# A nanobody against the strand edge of an acetolactate synthase regulatory subunit

An exposed β-strand offers backbone hydrogen bonds only to a partner that lines up with it, and charged side chains nearby need polar partners if they are to be buried. This site, on the acetolactate synthase 3 regulatory subunit domain protein from Sphingomonadales, posed both problems, with nonpolar surface mixed in.

Target sequence: MNDKIRIDFAMAEGAVLRVLGLIERRGYRLCAIGMTEHEDGETASMELEIAARDAGRDLAVLDRQIRRLVGIRAVARFPMPMASAA

Starting nanobody (VHH): QVQLQESGGGLVQTGGSLRLSCKASGRTSSLKAMAWSRQAPGKQREFVASINLSFDSTYYSGSVKGRFTVSRDNAKETVYLQMNDLKPEDSAVYYCAAAGGILFRNSLRSYDYWGRGTQVTVSS

Folding the sequences together gives this model.
């Protein structure tokens, strides 16, 4: 039932909170959080399990909204949608 | 409550390959990640590679990226480290680690359970 999403981003003040806050404001509950700081010291990845509070949520909309945040480098959903694999 | 058992270490020539295994036993259903670290004589233990058991995503240190591959079996009880194009600087005791909580995957402090290690020696 939970959606799985990975976000690659540039580390900056407030970056993590902006992503998590957006997810919550868009009607998702945060179920699990994993994070990796990359060796460059400038970028990181978050791997999130989230659950929509309502059946009407469209994960593709959330994906696009996350991509607009400052410092977001990539968003991936799991299992990976066939249409977005390219 | 979780025990880890590494195997597969040994002596191998430069350029050769070796496959390490780590079998987890006990209360393994709560595990979120497994990782490999290594420690060479006179050096600090360093992160090598990890796998997120929910995402099947892997992460590698720069020193092994492109040469090493982490994988696991379908039961999620065994994790493997395939080591290709081995170099003398890869010689170390390799340790398996596992974590049950939310974590920074490439921080060794995040891992709650540790194996006893297996020696890998790469000769010239």
């Amino acid at each position: 039932m939970n959606d799985k999403i990975r976000i690659d981003f540039a580390m900056a003040e407030g970056a993590v909170l902006r992503v998590l806050g957006l997810i919550e404001r868009r009607g998702y509950r945060l179920c699990a959080i994993g994070m990796t700081e990359h060796e460059d010291g400038e970028t990181a990845s978050m791997e999130l399990e989230i659950a929509a509070r309502d059946a009407g949520r469209d994960l593709a909309v959330l994906d696009r909204q996350i991509r607009r945040l400052v410092g977001i480098r990539a968003v991936a959903r799991f299992p990976m949608p066939m249409a977005s694999a390219a | 409550q979780v025990q880890l058992q590494e195997s597969g270490g040994g002596l191998v020539q430069t350029g050769g390959s070796l496959r390490l295994s780590c079998k987890a036993s006990g209360r393994t259903s709560s595990l979120k990640a497994m990782a490999w670290s290594r420690q060479a004589p006179g050096k600090q233990r360093e992160f090598v590679a990890s796998i997120n058991l929910s995402f099947d995503s892997t992460y590698y240190s720069g020193s092994v990226k492109g040469r090493f591959t982490v994988s696991r079996d379908n039961a999620k009880e065994t994790v493997y480290l395939q080591m290709n194009d081995l170099k003398p600087e890869d010689s170390a005791v390799y340790y398996c680690a596992a974590a049950g909580g939310i974590l920074f995957r490439n921080s060794l402090r995040s891992y709650d359970y540790w194996g006893r290690g297996t020696q890998v020696t790469v000769s010239s």

Numbering runs sequentially along each chain, not by an antibody scheme. All structures were modelled, and every effect on binding was computed rather than measured.

At the start, the nanobody's CDR3 paired with the backbone of target M35. Its CDR2 placed F55 against target K4, I5, E47, L48 and F78, and offered hydrogen bonds to the target's glutamates E47 and E49. Each variant was made from, and compared with, the best design so far. All mutations were in the nanobody.

## CDR2 and the target's glutamates

S54P/Y59K was predicted to bind far more weakly than the start. S54 had hydrogen-bonded to target K4 and E49, while Y59 had rested on target T36 and H38 and bonded to the E39 backbone. Proline lacks serine's hydroxyl and lysine lacks tyrosine's ring, but the variant could not be placed reliably, so neither loss could be singled out.

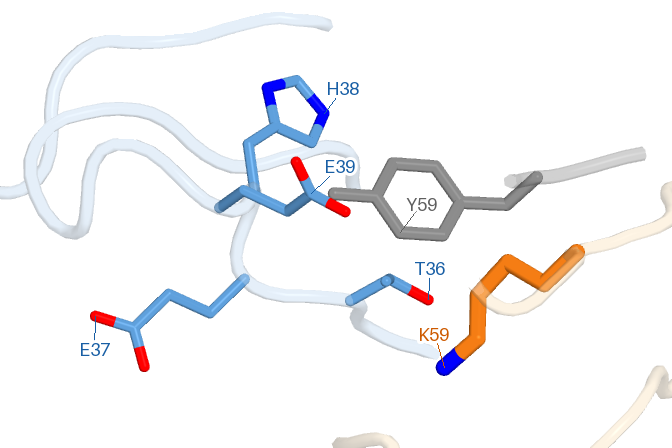
Y59K near target T36, E37, H38 and E39, with the old side chain gray, the new one orange and target residues blue. Here and below, any dashes link polar atoms that lie close in one sampled model; the text goes by what most predictions agree on, which may be fewer bonds.

F55Y/S57N was a much poorer predicted binder, with no dependable bound model. Tyrosine added a hydroxyl to the ring lying against target I5, L48 and F78, and asparagine enlarged the serine that had bonded to target E47. Either may have fitted badly.

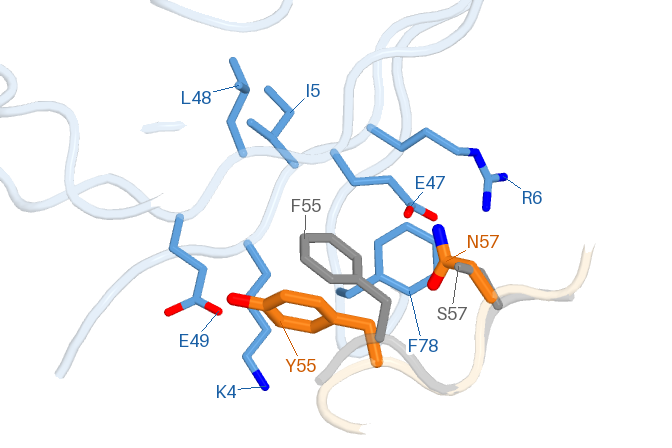
F55Y/S57N laid onto the earlier pose, beside target K4, I5, E47, L48 and F78.

F55H/Y59F was predicted to weaken binding greatly, and its placement was uncertain. Both positions stayed aromatic, but histidine brought polarity to the largely nonpolar F55 site, and phenylalanine removed the hydroxyl that had reached the target's E39 backbone.

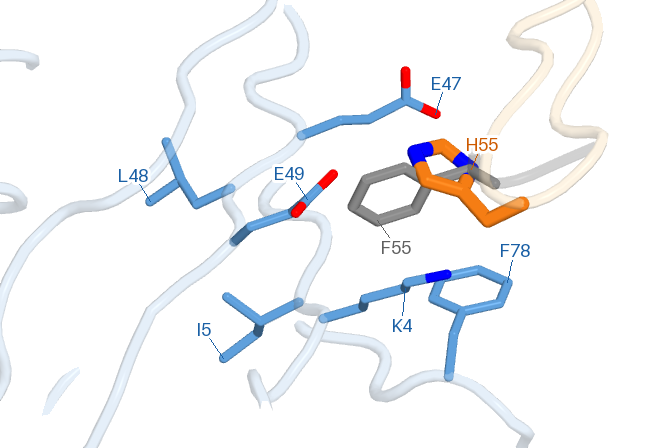
F55H laid onto the earlier pose, among target K4, I5, E47, L48 and F78.

N52H/Y59D also gave a poorer predicted binder. N52 had donated a hydrogen bond to target E47, and aspartate at 59 traded a ring for a negative charge near target E37 and E39. Repulsion was plausible, though the model was too uncertain to show it. The starting design remained the best so far.

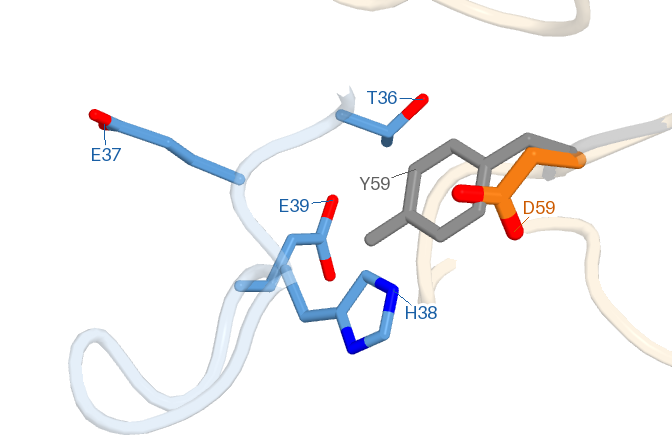
Y59D laid onto the earlier pose, near target T36, E37, H38 and E39.

## CDR3 along the strand, with CDR2 beside it

L103V/R105Y was predicted to bind more tightly, and both mutations were carried forward. V103 kept the backbone bond to target M35 and added one to I33, in keeping with valine's preference for strands. Y105 held its own backbone bond to M35, replaced arginine's salt bridge to target E47 with a hydrogen bond, and lay across target G34, M35 and T36. The longer pairing and broader cover probably outweighed the lost charge pair.

The surroundings shifted too. Nanobody Y59 left target H38 and E39 to bond with E47, N52 lost its bond to E47, and nanobody K32 settled against target A32.

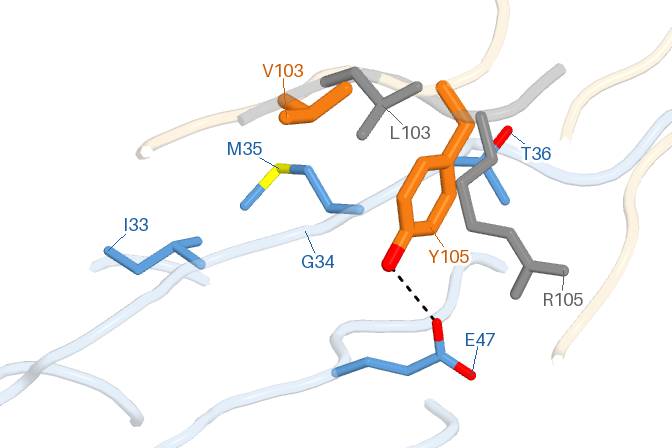
L103V/R105Y along target I33, G34, M35, T36 and E47.

With S57R/V103F, predicted binding became far weaker and no trustworthy complex emerged. Arginine might in principle have paired with target E47, but it is much longer than the serine that bonded there. Phenylalanine added bulk where V103 met the backbone of target I33 and M35, so crowding was possible at both sites.

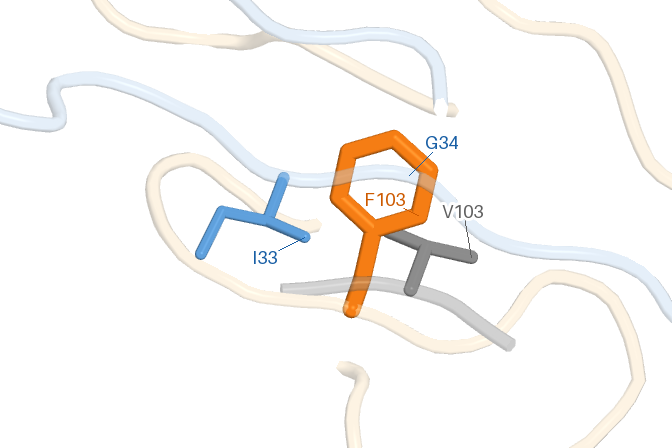
V103F beside target I33 and G34.

I102F/V103P/F104S was a far poorer predicted binder and had no reliable placement. Proline has no backbone NH to donate, which would be expected to disrupt pairing with the target strand. The variant also enlarged the side chain against target I33 and removed the ring resting on target M35, so the causes could not be separated.

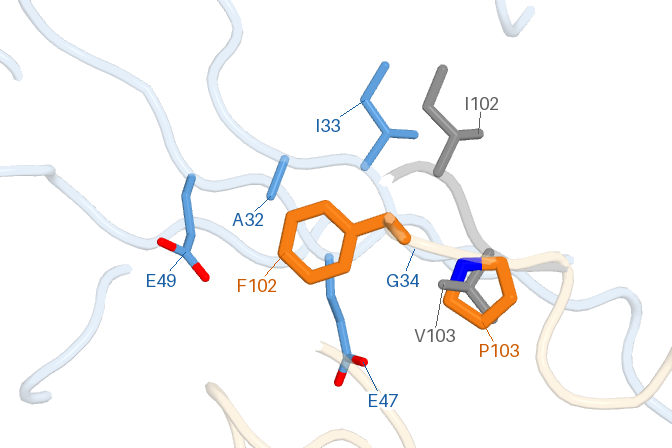
V103P and I102F laid onto the earlier pose, near target A32, I33 and G34.

F55W/S57A/F104T was predicted to weaken binding sharply. Tryptophan may have been too large for the site beside target I5 and F78, alanine could not bond to target E47, and threonine offered less surface to target M35. The model was not firm enough to distinguish these explanations.

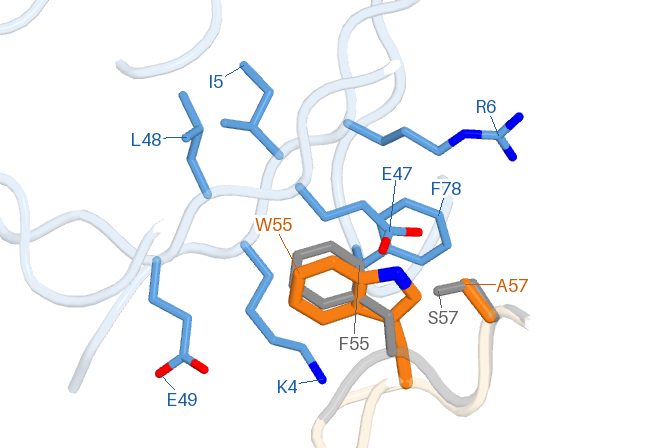
F55W/S57A laid onto the earlier pose, beside target K4, I5, E47, L48 and F78.

S57T/Y105F was predicted to bind more weakly. T57 kept the hydrogen bond to target E47 and added nonpolar contact with it. F105 still covered target G34 and M35 and paired with the backbone, but lost the E47 bond and the contact with T36. New bonds from nanobody N52 to E47 and from S54 to target K4 did not compensate. The tyrosine hydroxyl therefore seemed useful, although it was not tested alone.

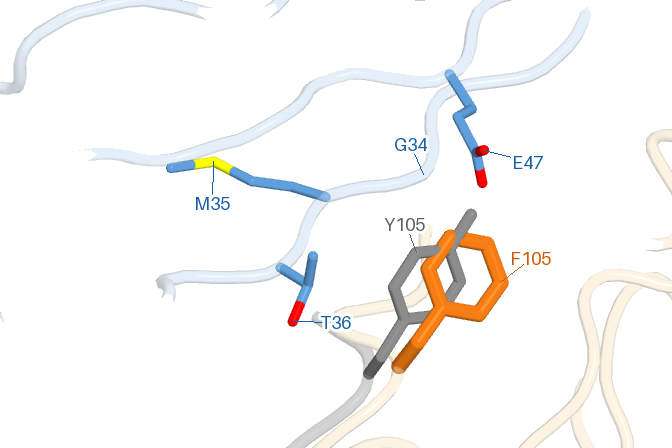
Y105F over target G34, M35, T36 and E47.

## Around target K4, A32 and E49

S54Q/I102F was a much poorer predicted binder, without a credible bound structure. Glutamine can donate a hydrogen bond, but may have overshot the short gap that serine bridged to target E49. Phenylalanine again replaced the isoleucine against target I33 and could equally have been responsible.

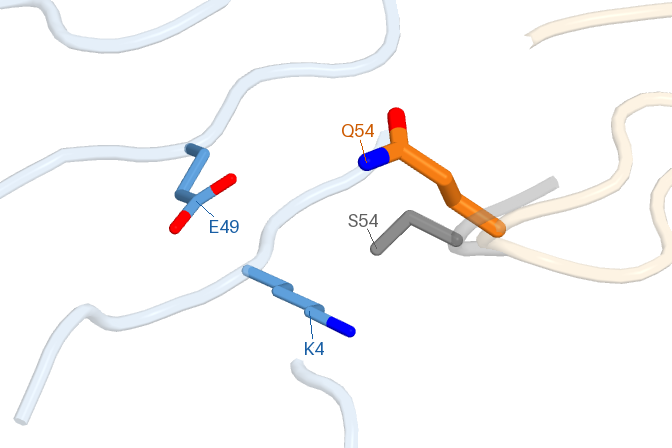
S54Q between target K4 and E49.

F55A/G101D was predicted to bind far more weakly. Alanine removed the ring that had spanned target K4, I5, E47, L48 and F78, while aspartate put a charge where glycine had only grazed target A32 and I33. Losing the ring was a likely cost, but the uncertain model could not confirm it.

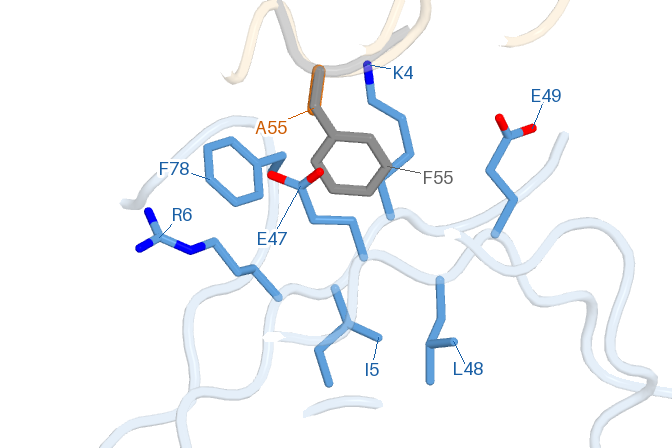
F55A laid onto the earlier pose, facing target K4, I5, E47, L48 and F78.

K32R/G101A was predicted to strengthen binding, and this variant became the best design so far. In CDR1, R32 kept lysine's contact with target A32 and its salt bridge to target E49. The visible change was in CDR3, where A101 rested on A32 and formed a backbone bond to target I33. Replacing a flexible glycine may have steadied the pairing, though arginine could also have contributed.

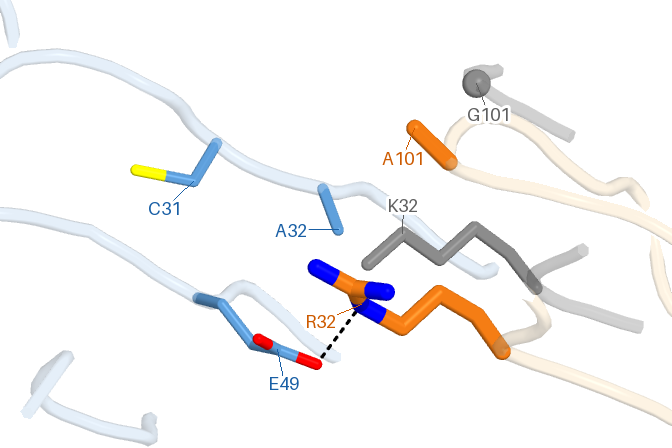
K32R/G101A near target C31, A32 and E49.

## Target E47 and the flanks of the strand

S57V/Y59W/I102W was predicted to weaken binding severely and left the complex poorly defined. It removed the hydroxyls through which nanobody S57 and Y59 bonded to target E47, and put a large ring beside target I33. A covered carboxylate with fewer donors would be unfavorable, as would crowding at the strand.

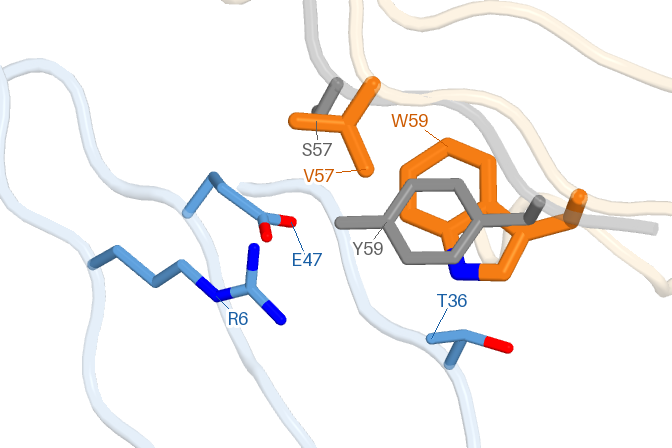
S57V/Y59W near target R6, T36 and E47.

A101W/Y105R gave a far poorer predicted binder. W101 lay against target A32 and I33, but the backbone bonds to I33 from nanobody positions 101 and 103 both disappeared. R105 regained the salt bridge to target E47 and bonded to T36, while giving up tyrosine's broad cover of the strand. Nanobody Y59 lost its E47 bond, N52 regained one, N106 reached the target's E37 backbone, and I102 slid from I33 to G34. These added polar contacts apparently could not replace the pairing and packing.

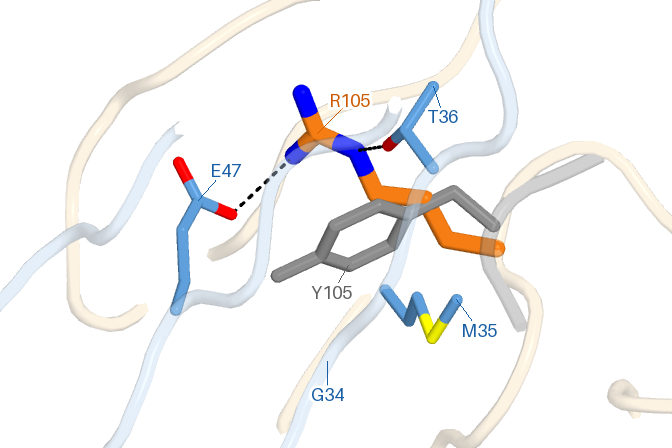
Y105R beside target G34, M35, T36 and E47.

R32P/S57K/N106T was predicted to bind much more weakly, and no secure pose was found. Proline removed the charge that paired with target E49, and lysine put a long chain in place of the serine at target E47. Threonine altered CDR3 position 106, which by then bonded to target T36. Any of these could have mattered.

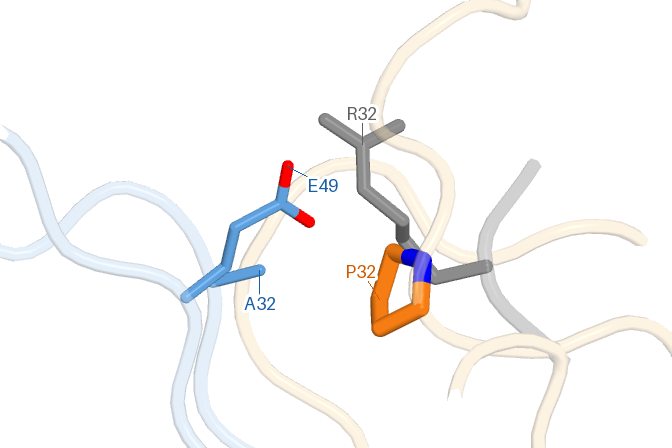
R32P near target A32 and E49.

S54D/A101D/F104I was a poorer predicted binder. D54 gained a salt bridge to target K4 but sat close to the like charge of target E49, to which serine had hydrogen-bonded. D101 preserved alanine's contacts with target A32 and I33. I104 only brushed target M35, and nanobody F55 lost contact with target L48. Repulsion and thinner packing could both have contributed.

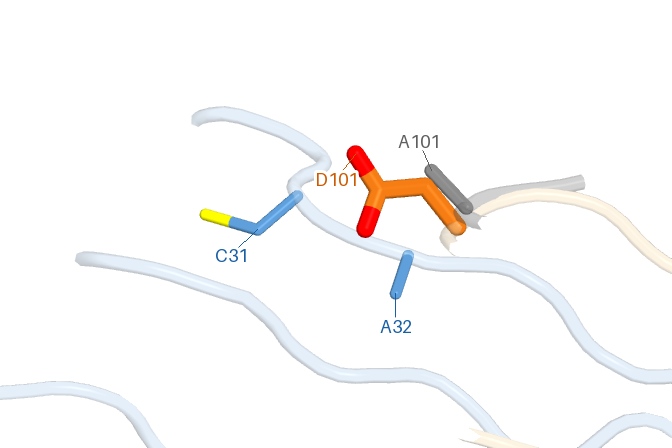
A101D beside target C31 and A32.

For F55V/S57Y, predicted binding was far weaker and the placement unreliable. Valine has too little reach to copy the phenyl ring's coverage of target I5, L48 and F78. Tyrosine kept a hydroxyl at 57, but much farther from the backbone than the one that had met target E47.

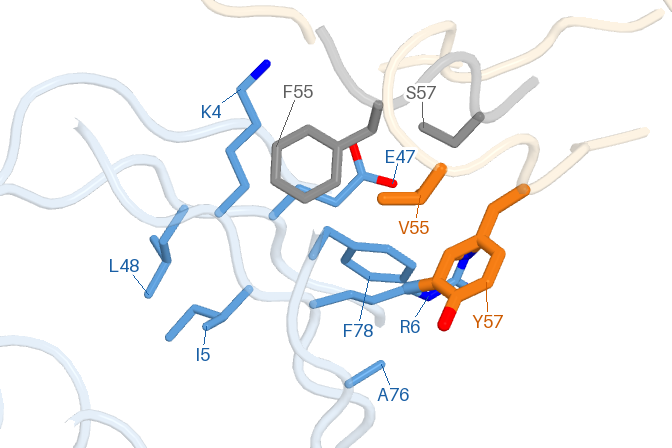
F55V/S57Y beside target K4, I5, E47, L48 and F78.

## CDR3 from target A32 to E37

A101Q/F104R/N106R was predicted to bind more tightly and became the best design so far. Q101 kept the contact with target A32 and the backbone bond to I33. R104 lay against target M35, showing that this contact did not need a ring. R106 kept the hydrogen bond to target T36, also rested against it, and reached the E37 backbone, while nanobody I102 lost contact with I33. The new contacts pointed to R106, and positive charge may have suited the acidic surroundings, but no mutation was isolated.

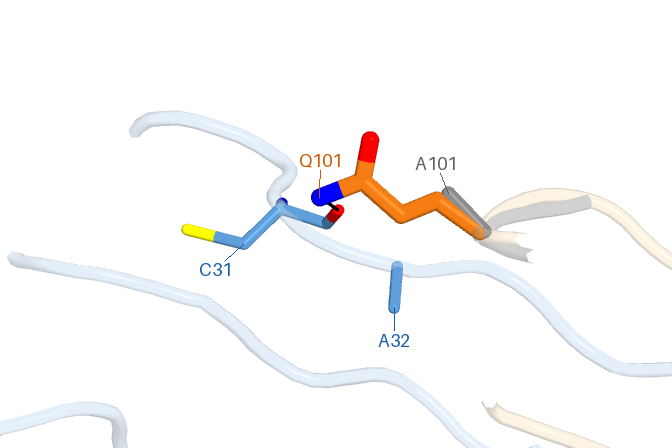
A101Q beside target C31 and A32.

N52F/R106Q was predicted to weaken binding greatly. F52 pressed against target G34 and E47, where asparagine had made only faint contact with E47, while Q106 scarcely reached target T36 and lost arginine's hydrogen bonds. Nanobody Q101 also came off target A32, and Y105 no longer lay against E47. The ring may have crowded the carboxylate while the shorter side chain loosened CDR3.

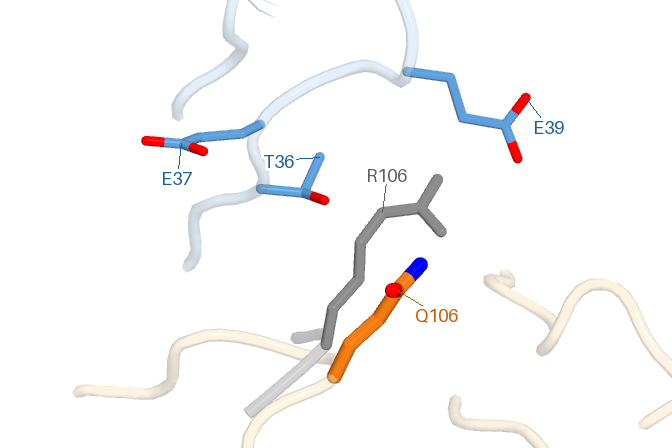
R106Q near target T36, E37 and E39.

## What this target wants from a binder

The best design overall carried K32R/G101Q/L103V/F104R/R105Y/N106R. It was a far better predicted binder than the start, with a confidently modelled interface.

Final nanobody: QVQLQESGGGLVQTGGSLRLSCKASGRTSSLRAMAWSRQAPGKQREFVASINLSFDSTYYSGSVKGRFTVSRDNAKETVYLQMNDLKPEDSAVYYCAAAGQIVRYRSLRSYDYWGRGTQVTVSS

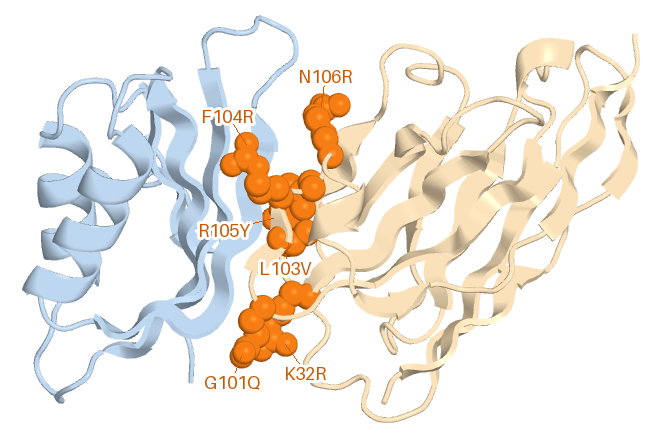
The final complex, with the target pale blue, the nanobody pale orange and side chains that differ from the start as orange spheres.

The predictions favor a CDR3 whose backbone pairs with target I33 and M35 through nanobody positions 101, 103 and 105. Alanine or glutamine suited 101, and valine suited 103. Tyrosine at 105 both covered the strand and bonded to target E47. Phenylalanine or arginine at 104 reached target M35, and arginine at 106 extended the interface to target T36 and E37.

Outside CDR3, they favor a positive side chain at 32 for target E49, small hydroxyl donors at 54 and 57, and tyrosine at 59 for target E47. They also favor phenylalanine at 55 against target I5, L48 and F78. No variant that changed CDR2 improved predicted binding.

The predictions argue against large rings at 52 and 101–103, proline in the paired segment, negative charge beside the target's glutamates, and removing hydroxyls from around target E47. Because mutations always came in groups, these preferences are inferences from combinations.